# Fitting a helical minibinder to a Chitinophagaceae receiver domain

A phenylalanine on a surface helix, close to a cluster of aspartates, was the most distinctive residue of this site. The target was a response regulator receiver domain-containing protein from Chitinophagaceae, and the binder was an 84-residue helical miniprotein. All structures and outcomes here were computed rather than measured, so real binding may differ.

Target sequence: MTKSTIVYADDDLDDLFIVEQAFAPFADQINLVHVPDGHVALKTLKKLCADGDEPCLVLLDMNMPVMDGRQTLMEMRRLEQLCNIPVAIFTTSSSISDQRFAQEWNARYFTKPLAYEELQQLARTFVRICADEVEK

Starting binder: MKSLIRFLSFLLVKVKKEDFEFVGEMLPRFRKKVQRVVEDEEERKKLYELIEKLAESLKKKDKEKSEEYINELKDYVIEIMRRQ

In silico complex, binder last:
Amino acid sequence: MTKSTIVYADDDLDDLFIVEQAFAPFADQINLVHVPDGHVALKTLKKLCADGDEPCLVLLDMNMPVMDGRQTLMEMRRLEQLCNIPVAIFTTSSSISDQRFAQEWNARYFTKPLAYEELQQLARTFVRICADEVEK
Amino acid sequence: MKSLIRFLSFLLVKVKKEDFEFVGEMLPRFRKKVQRVVEDEEERKKLYELIEKLAESLKKKDKEKSEEYINELKDYVIEIMRRQ
């Protein structure tokens, strides 16, 4: 049995810790790979795809140093090897312009919840998105 | 600042499950985040005082007091956010 890979791009290590806790029940199904910015995200995604380990989902924070989520999503959609990987924007802001941007670039949009129980539910949703992608 | 509230929400879930030792082990991590995120010295001092009270209640395995102090921490963080 091969675990599916979700790449999580976020520079906030405390949010990372809490997200890792929310994904812990799915550790037998999901390998959660963390990257701290869009530059490392693109490099990691290219390597995973070249190695035959294409991620089933990228969780992408909008506010990252070096290369932010907007630039990262746009670059992913422009690169033939990455353009079909499902992306979920996962960010603190609920800006309408960011939601429209996500829709325009074929990404789902999720606001980071304040309640941990809601984050646990989102982790289940992300695993479901990943499972649906793998079945294709 | 919202990340402080998310962390406290996580701790509250763990206190409700009576994971007192685990929550206590997480308090240094939360304290460090307060130090990085909260610039005002008086606001940090009040948060540190509440953290100390929470630590005491966790050592005593006092579920009701531990929940109370976590909620006081959350309320104060929200108050700080509203000042901005």
């Amino acid at each position: 049995m091969t675990k599916s890979t979700i790449v999580y791009a976020d520079d906030d290590l405390d949010d990372l810790f809490i997200v890792e806790q929310a994904f812990a029940p799915f550790a037998d199904q999901i390998n959660l790979v963390h990257v701290p910015d869009g530059h490392v995200a693109l490099k990691t995604l290219k390597k995973l795809c070249a190695d035959g380990d294409e991620p089933c989902l990228v969780l992408l924070d909008m506010n990252m140093p070096v290369m932010d989520g907007r630039q990262t999503l746009m670059e992913m959609r422009r690169l033939e090897q990455l353009c079909n990987i499902p992306v979920a924007i996962f960010t603190t802001s609920s800006s309408i312009s960011d939601q429209r941007f996500a829709q325009e670039w074929n990404a789902r949009y999720f606001t980071k919840p304040l309640a941990y129980e809601e984050l646990q539910q989102l982790a289940r949703t992300f695993v479901r998105i990943c499972a649906d992608e793998v079945e294709k | 600042m919202k990340s402080l509230i998310r962390f406290l929400s996580f701790l509250l879930v763990k206190v409700k499950k009576e994971d007192f030792e685990f929550v206590g082990e997480m308090l240094p991590r939360f304290r460090k985040k307060v130090q990085r995120v909260v610039e005002d010295e008086e606001e940090r001092k009040k948060l540190y005082e509440l953290i100390e009270k929470l630590a005491e209640s966790l050592k005593k395995k006092d579920k009701e007091k531990s929940e109370e102090y976590i909620n006081e921490l959350k309320d104060y963080v929200i108050e700080i956010m509203r000042r901005q």

That phenylalanine, target F17, was contacted by binder F7 and F10 from helix 1 and by M26 and R29 from helix 2. Binder helix 1 also ran along the target's K112 to Y116 stretch, while basic binder residues faced target D12, D14 and D15. Each mutant was built on the best design so far, called the template, and compared with it. Mutations always refer to the binder.

## Mutant 1: S9D/F10W

S9D/F10W made the modelled interaction much weaker. The aspartate kept serine's hydrogen bond to the backbone of target Y116. The tryptophan still lay against target F17, Q21 and Y116 and added I18, but binder K2 lost target T92 and binder V13 lost target E117. The larger ring may have displaced helix 1, although the paired mutations could not be judged separately.

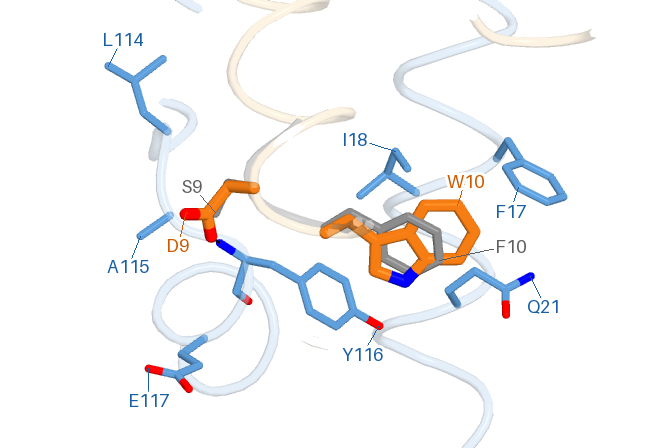
S9D/F10W near target F17, I18, Q21 and Y116, with old side chains in gray, new ones in orange and target residues in blue. In every panel, a dashed line is a polar contact in that particular model; the text follows the consensus of the predictions, so the two can differ.

## Mutant 2: A55G/E67V

With A55G/E67V, predicted binding was essentially unchanged. These positions, in helices 3 and 4, had no consistent contact with the target before or after mutation, and the starting design remained the template.

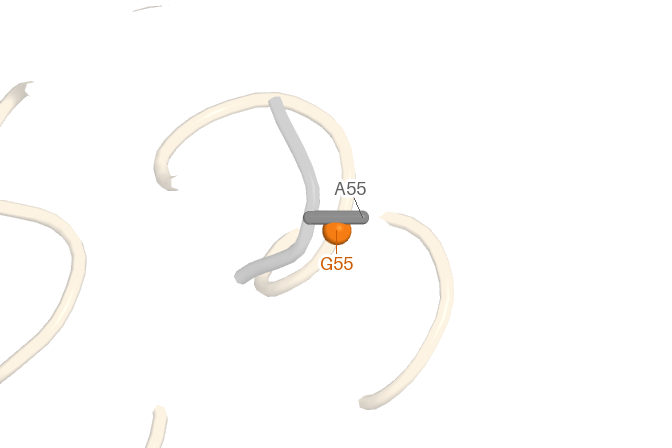
A55G, with no target residue near enough to draw.

## Mutant 3: S3E

Predicted affinity fell with S3E. The helix 1 serine had only grazed target D12 and D15, whereas glutamate put a negative charge close to D12. Binder K2 also lost target T92. Repulsion between carboxylates was the likely cost.

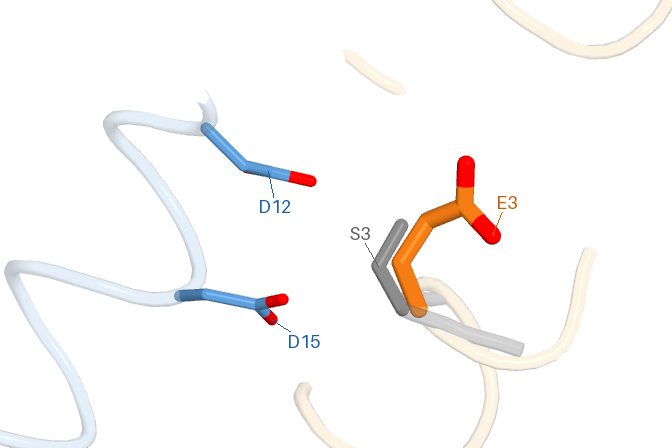
S3E beside target D12 and D15.

## Mutant 4: K33S

K33S improved predicted binding and became the template. The helix 2 lysine had formed salt bridges with target D12 and D14, and serine replaced them with a hydrogen bond to D14. Binder R29 also lost its salt bridge to D14, and binder K2 lost target T92.

These contacts did not explain the gain. One possibility is that a short polar side chain relieved crowding among the long, basic residues on this face of the binder.

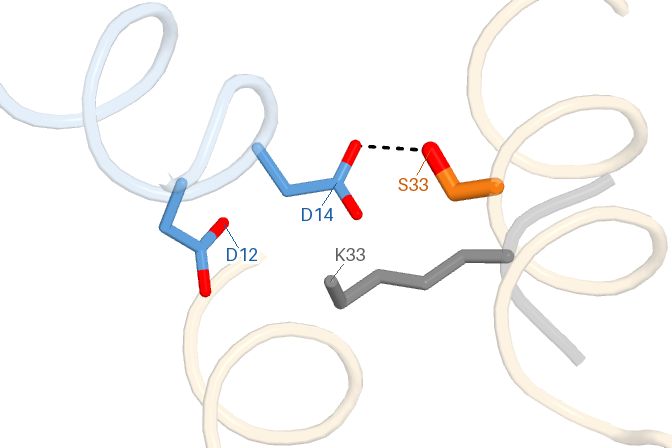
K33S beside target D12 and D14.

## Mutant 5: F7P

F7P was predicted to weaken binding severely. The phenylalanine had rested on target F17 and I18, and the mutant could not be placed reliably on the target. Proline removes the ring and cannot donate a backbone hydrogen bond, so it probably disturbed helix 1 as well.

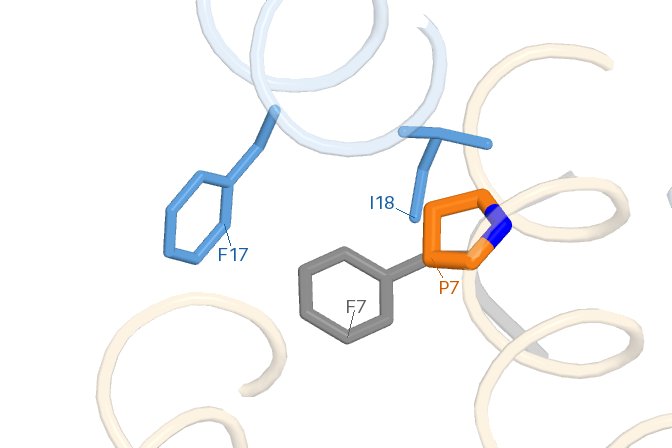
F7P with target F17 and I18.

## Mutant 6: F10T

Predicted affinity fell sharply with F10T. In the template, the ring spanned target F17, I18, Q21 and Y116, but threonine reached only Y116. Binder F7 lost target I18 too, and a new contact between binder F22 and target F17 did not compensate. A small, branched side chain apparently could not cover this largely hydrophobic surface.

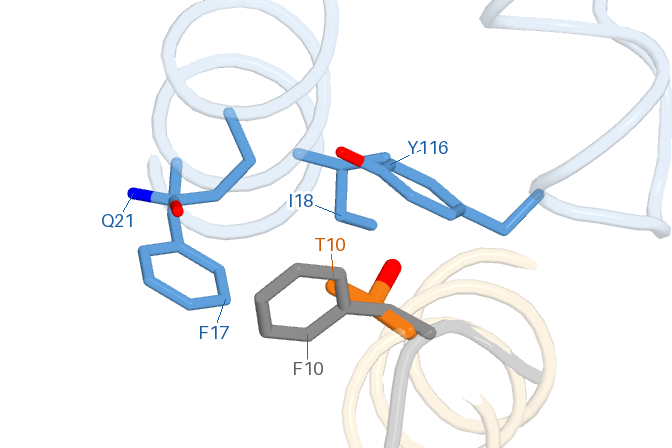
F10T among target F17, I18, Q21 and Y116.

## Mutant 7: F7I/M26F

F7I/M26F scored about level with the template and was not kept. Isoleucine at position 7 held on to target I18 but exchanged F17 for D14. Phenylalanine at 26 met target F17 as methionine had, and binder K2 regained target T92. In this pairing, at least, position 7 did not need a ring.

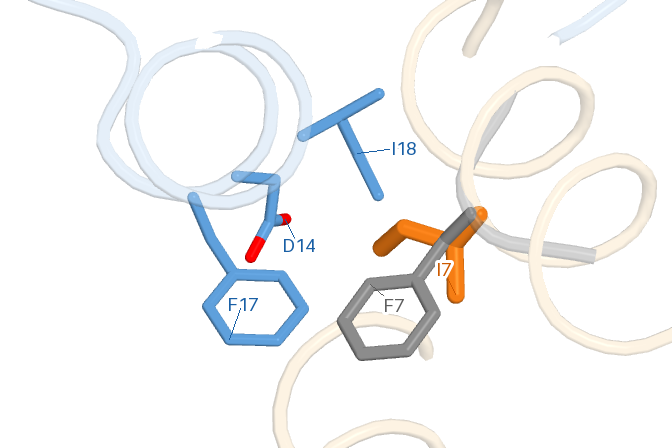
F7I with target D14, F17 and I18.

## Mutant 8: E18G

E18G left the modelled interaction about the same, and the template stood. Neither glutamate nor glycine at this binder loop position made a lasting contact with the target.

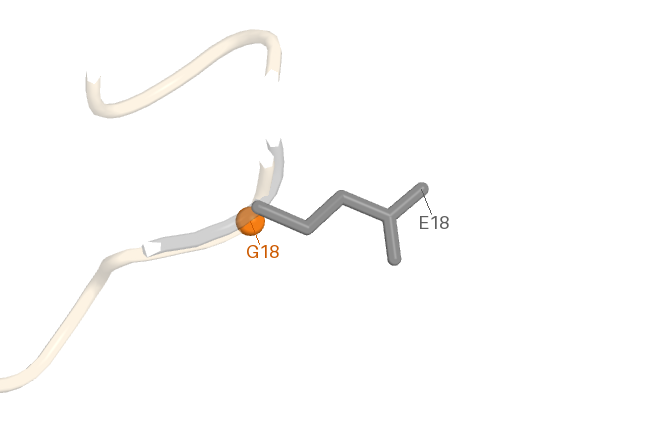
E18G, with no target residue within drawing distance.

## Mutant 9: L4V/R6F

Predicted binding was greatly reduced by L4V/R6F, and no dependable bound arrangement emerged. Binder L4 had made no steady contact, whereas R6 had formed a salt bridge with target D15 and lain along K112, P113 and L114. Losing the arginine was therefore the likelier cause, since phenylalanine cannot pair with a carboxylate, but the mutations were not separated.

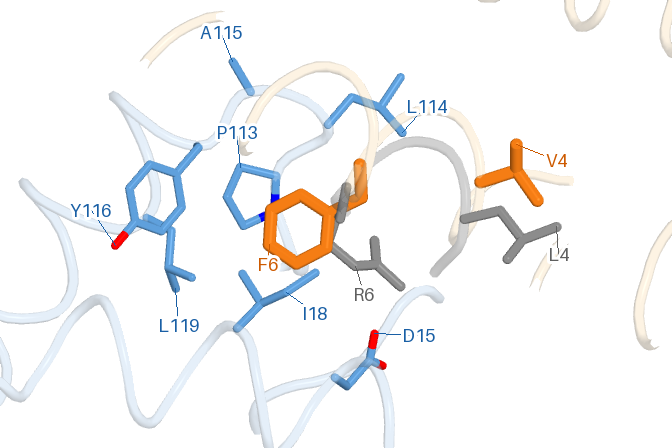
L4V/R6F with target residues including D15, I18, P113 and L114.

## Mutant 10: S9Y/S33N/R36F

S9Y/S33N/R36F scored far below the template. Tyrosine touched target L114 and A115 but lacked serine's hydrogen bond to the Y116 backbone. Asparagine preserved the hydrogen bond to target D14, while phenylalanine at 36 gave up the D14 salt bridge and found no new partner.

Binder K2 and I5 both came away from target L114, although binder S3 gained a hydrogen bond to target D12. Bulk at position 9, the lost charge at 36, or both could have been responsible.

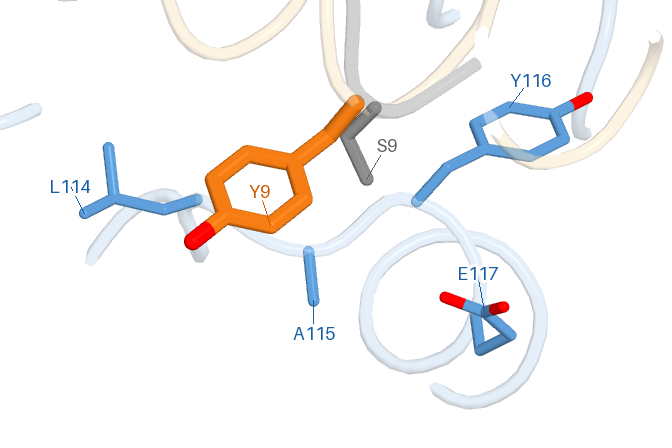
S9Y beside target L114, A115, Y116 and E117.

## Mutant 11: S3A/F7I/F10L

The modelled interaction got weaker with S3A/F7I/F10L. Alanine, like serine, only brushed the target's aspartates. Isoleucine at 7 again traded target F17 for D14, and leucine at 10 retained target F17, Q21 and Y116 but lost I18. Because F7I had been tolerated in mutant 7, F10L was a reasonable suspect, though M26F might have compensated in that earlier pairing.

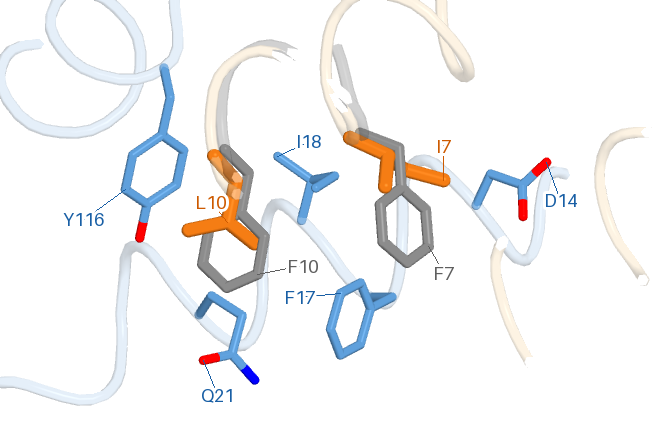
F7I and F10L with target D14, F17, I18, Q21 and Y116.

## Mutant 12: S3P/R6K

S3P/R6K caused a large fall in predicted affinity and left the binder's placement uncertain. Serine had contributed little direct contact, while arginine had linked target D15 to the K112 to L114 loop. Lysine keeps the charge but lacks arginine's broad, hydrogen-bonding guanidinium group. That may have mattered, as may a proline near the start of helix 1.

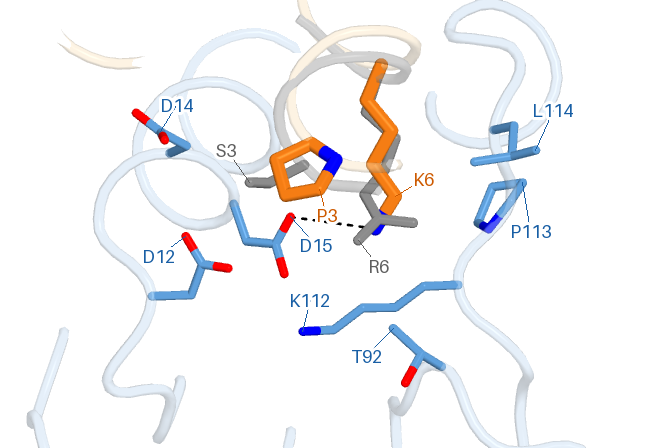
S3P/R6K with target residues including D12, D15, K112 and L114.

## Mutant 13: K2H/I5L/R29K

Predicted binding held steady with K2H/I5L/R29K, which was not carried forward. Histidine and leucine both maintained contact with target L114, and histidine added T92. Lysine at 29 leaned on target F17 as arginine had. These packing roles seemed open to more than one side chain.

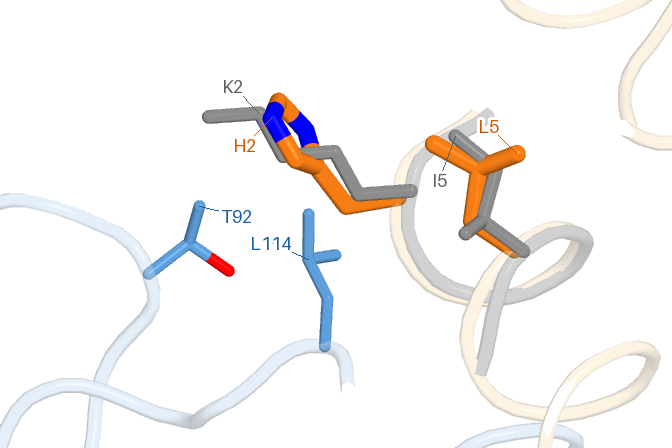
K2H and I5L with target T92 and L114.

## Mutant 14: V13Y

V13Y made no appreciable difference to predicted affinity, so valine stayed. Tyrosine at this helix 1 position preserved the contacts with target Y116 and E117 and reached Q120, adding packing and a hydrogen bond. Such a bond may gain little when it merely replaces one to water.

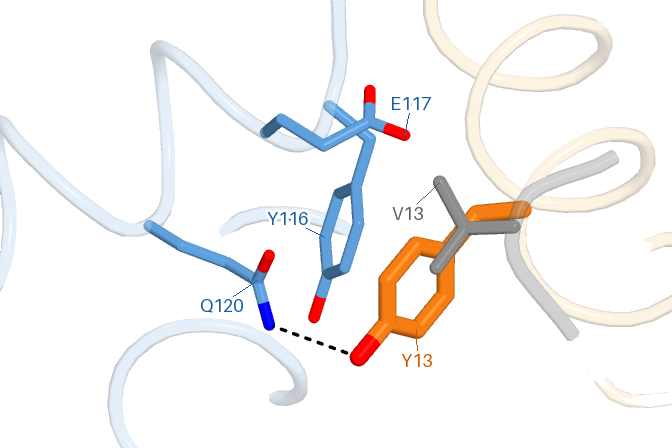
V13Y with target Y116, E117 and Q120.

## Mutant 15: S3V/S9D

S3V/S9D was predicted to strengthen binding, and both mutations entered the template. Valine settled against target D14 and D15, which serine had hardly reached. Aspartate kept position 9's contact with target A115 and its hydrogen bond to the Y116 backbone. Binder K2 regained target T92 and binder R36 added a salt bridge to target D12, while binder F10 and V13 lost target I18 and E117, respectively.

Neither mutation could be credited alone. However, S9D was clearly compatible with a gain, which pointed to the tryptophan as the problem in mutant 1.

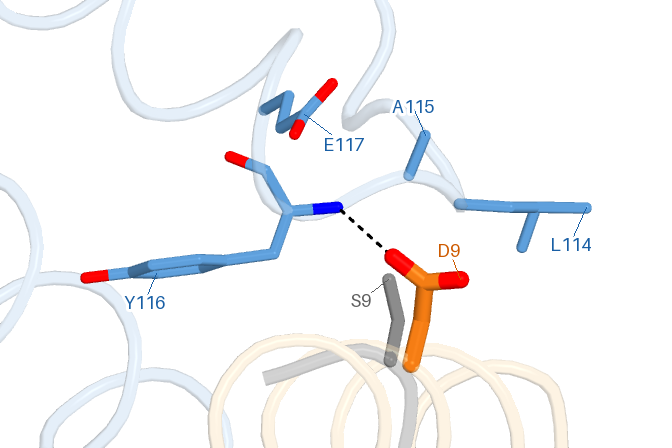
S9D beside target L114, A115, Y116 and E117.

## Mutant 16: F10N/M26H

With F10N/M26H, the modelled interaction became far weaker and no reliable complex was obtained. Both original side chains had covered target F17, and binder F10 had also met target Q21 and Y116. The more polar replacements probably dismantled this hydrophobic patch, in keeping with F10T.

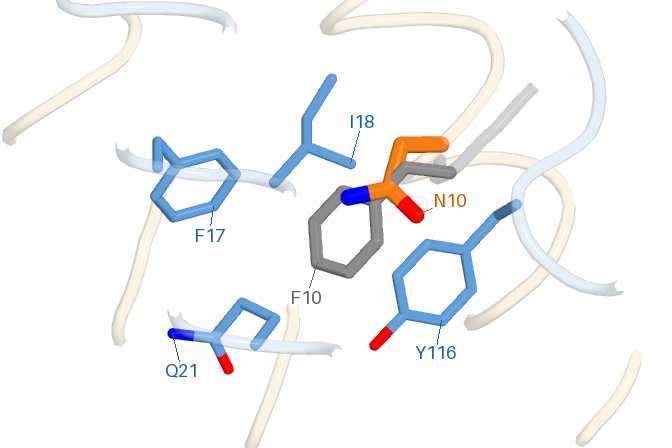
F10N among target F17, I18, Q21 and Y116.

## Mutant 17: V3S/M26L/V37K

Predicted affinity rose with V3S/M26L/V37K, making it the template. The restored serine hydrogen-bonded to target D12, and leucine took over methionine's contact with target F17. At position 37 in helix 2, where valine had no steady partner, lysine formed salt bridges with target D12 and D14. Target I18 gained binder R6 and F10 but lost F7, and binder R36 gave up its bridge to target D12.

The added charge opposite the aspartates was an appealing explanation, but V37K was never tested alone.

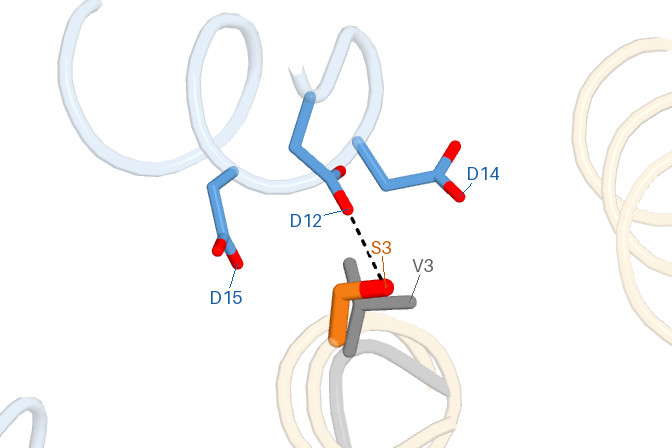
V3S with target D12, D14 and D15.

## Mutant 18: K37R

K37R left predicted binding about unchanged, and lysine was retained. Arginine made the same salt bridges with target D12 and D14, suggesting that either basic residue served. Elsewhere, binder S3 added a hydrogen bond to target D15, and binder F7 exchanged target D14 for I18.

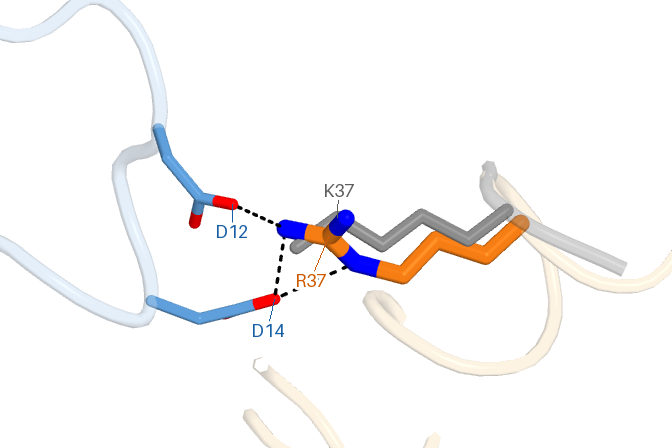
K37R with target D12 and D14.

## Mutant 19: R6K/D9N/L26I

R6K/D9N/L26I sharply reduced predicted binding. Lysine kept the salt bridge to target D15 and the contact with L114, but lost arginine's packing against I18, K112 and P113 and its hydrogen bond to T92. Asparagine bonded to the backbone of target L114 instead of Y116, while isoleucine still touched F17.

Binder K2 and I5 also lost target L114, and binder S3 lost its bond to target D12. This pattern implicated the helix 1 mutations without distinguishing between them.

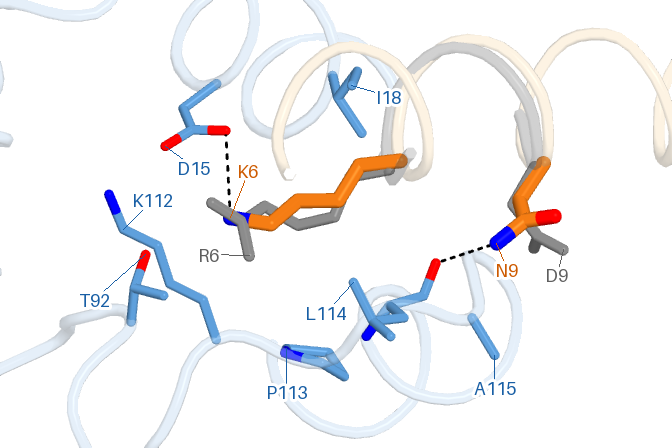
R6K and D9N with target D15, I18, T92 and K112 to A115.

## What the predictions favored

The best design was mutant 17, which carried S9D/M26L/K33S/V37K relative to the start. It scored far above the starting design, and its interface was predicted with confidence.

Final binder: MKSLIRFLDFLLVKVKKEDFEFVGELLPRFRKSVQRKVEDEEERKKLYELIEKLAESLKKKDKEKSEEYINELKDYVIEIMRRQ

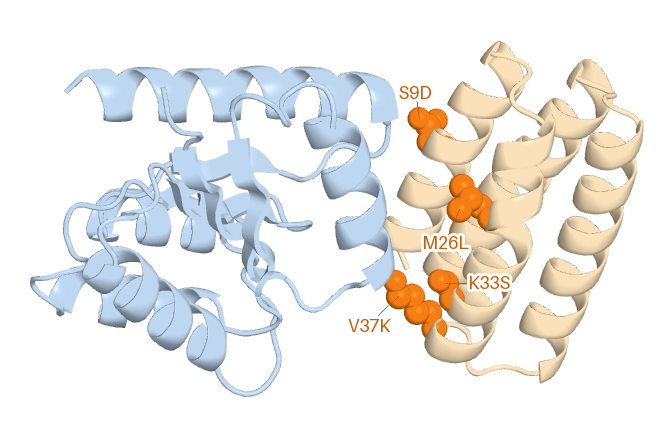
The final complex, with the target in pale blue, the binder in pale orange and side chains that differ from the start as orange spheres.

The predictions favored a binder anchored by F10 and R6 on helix 1. Phenylalanine at 10 covered target F17, I18, Q21 and Y116, and arginine at 6 joined target D15 to T92 and the K112 to L114 loop. Every mutant that replaced either scored lower, although only F10T was tested alone. Hydrophobic residues at binder positions 7 and 26 completed the cover around target F17, with some freedom of shape. At position 9, serine or aspartate suited the hydrogen bond to the target's Y116 backbone.

Opposite target D12 and D14, the favored arrangement on helix 2 was serine at 33, arginine at 36 and lysine or arginine at 37. Placement seemed to matter more than total charge, since removing the lysine at 33 helped. Mutations away from the interface, or an extra contact at its edge, brought no predicted gain.

The predictions argued against proline in helix 1, glutamate at position 3 and a small or polar residue at 10. On the less direct evidence of combined mutations, they also disfavored tryptophan or leucine at 10, tyrosine or asparagine at 9, and giving up the arginine at 6 or 36.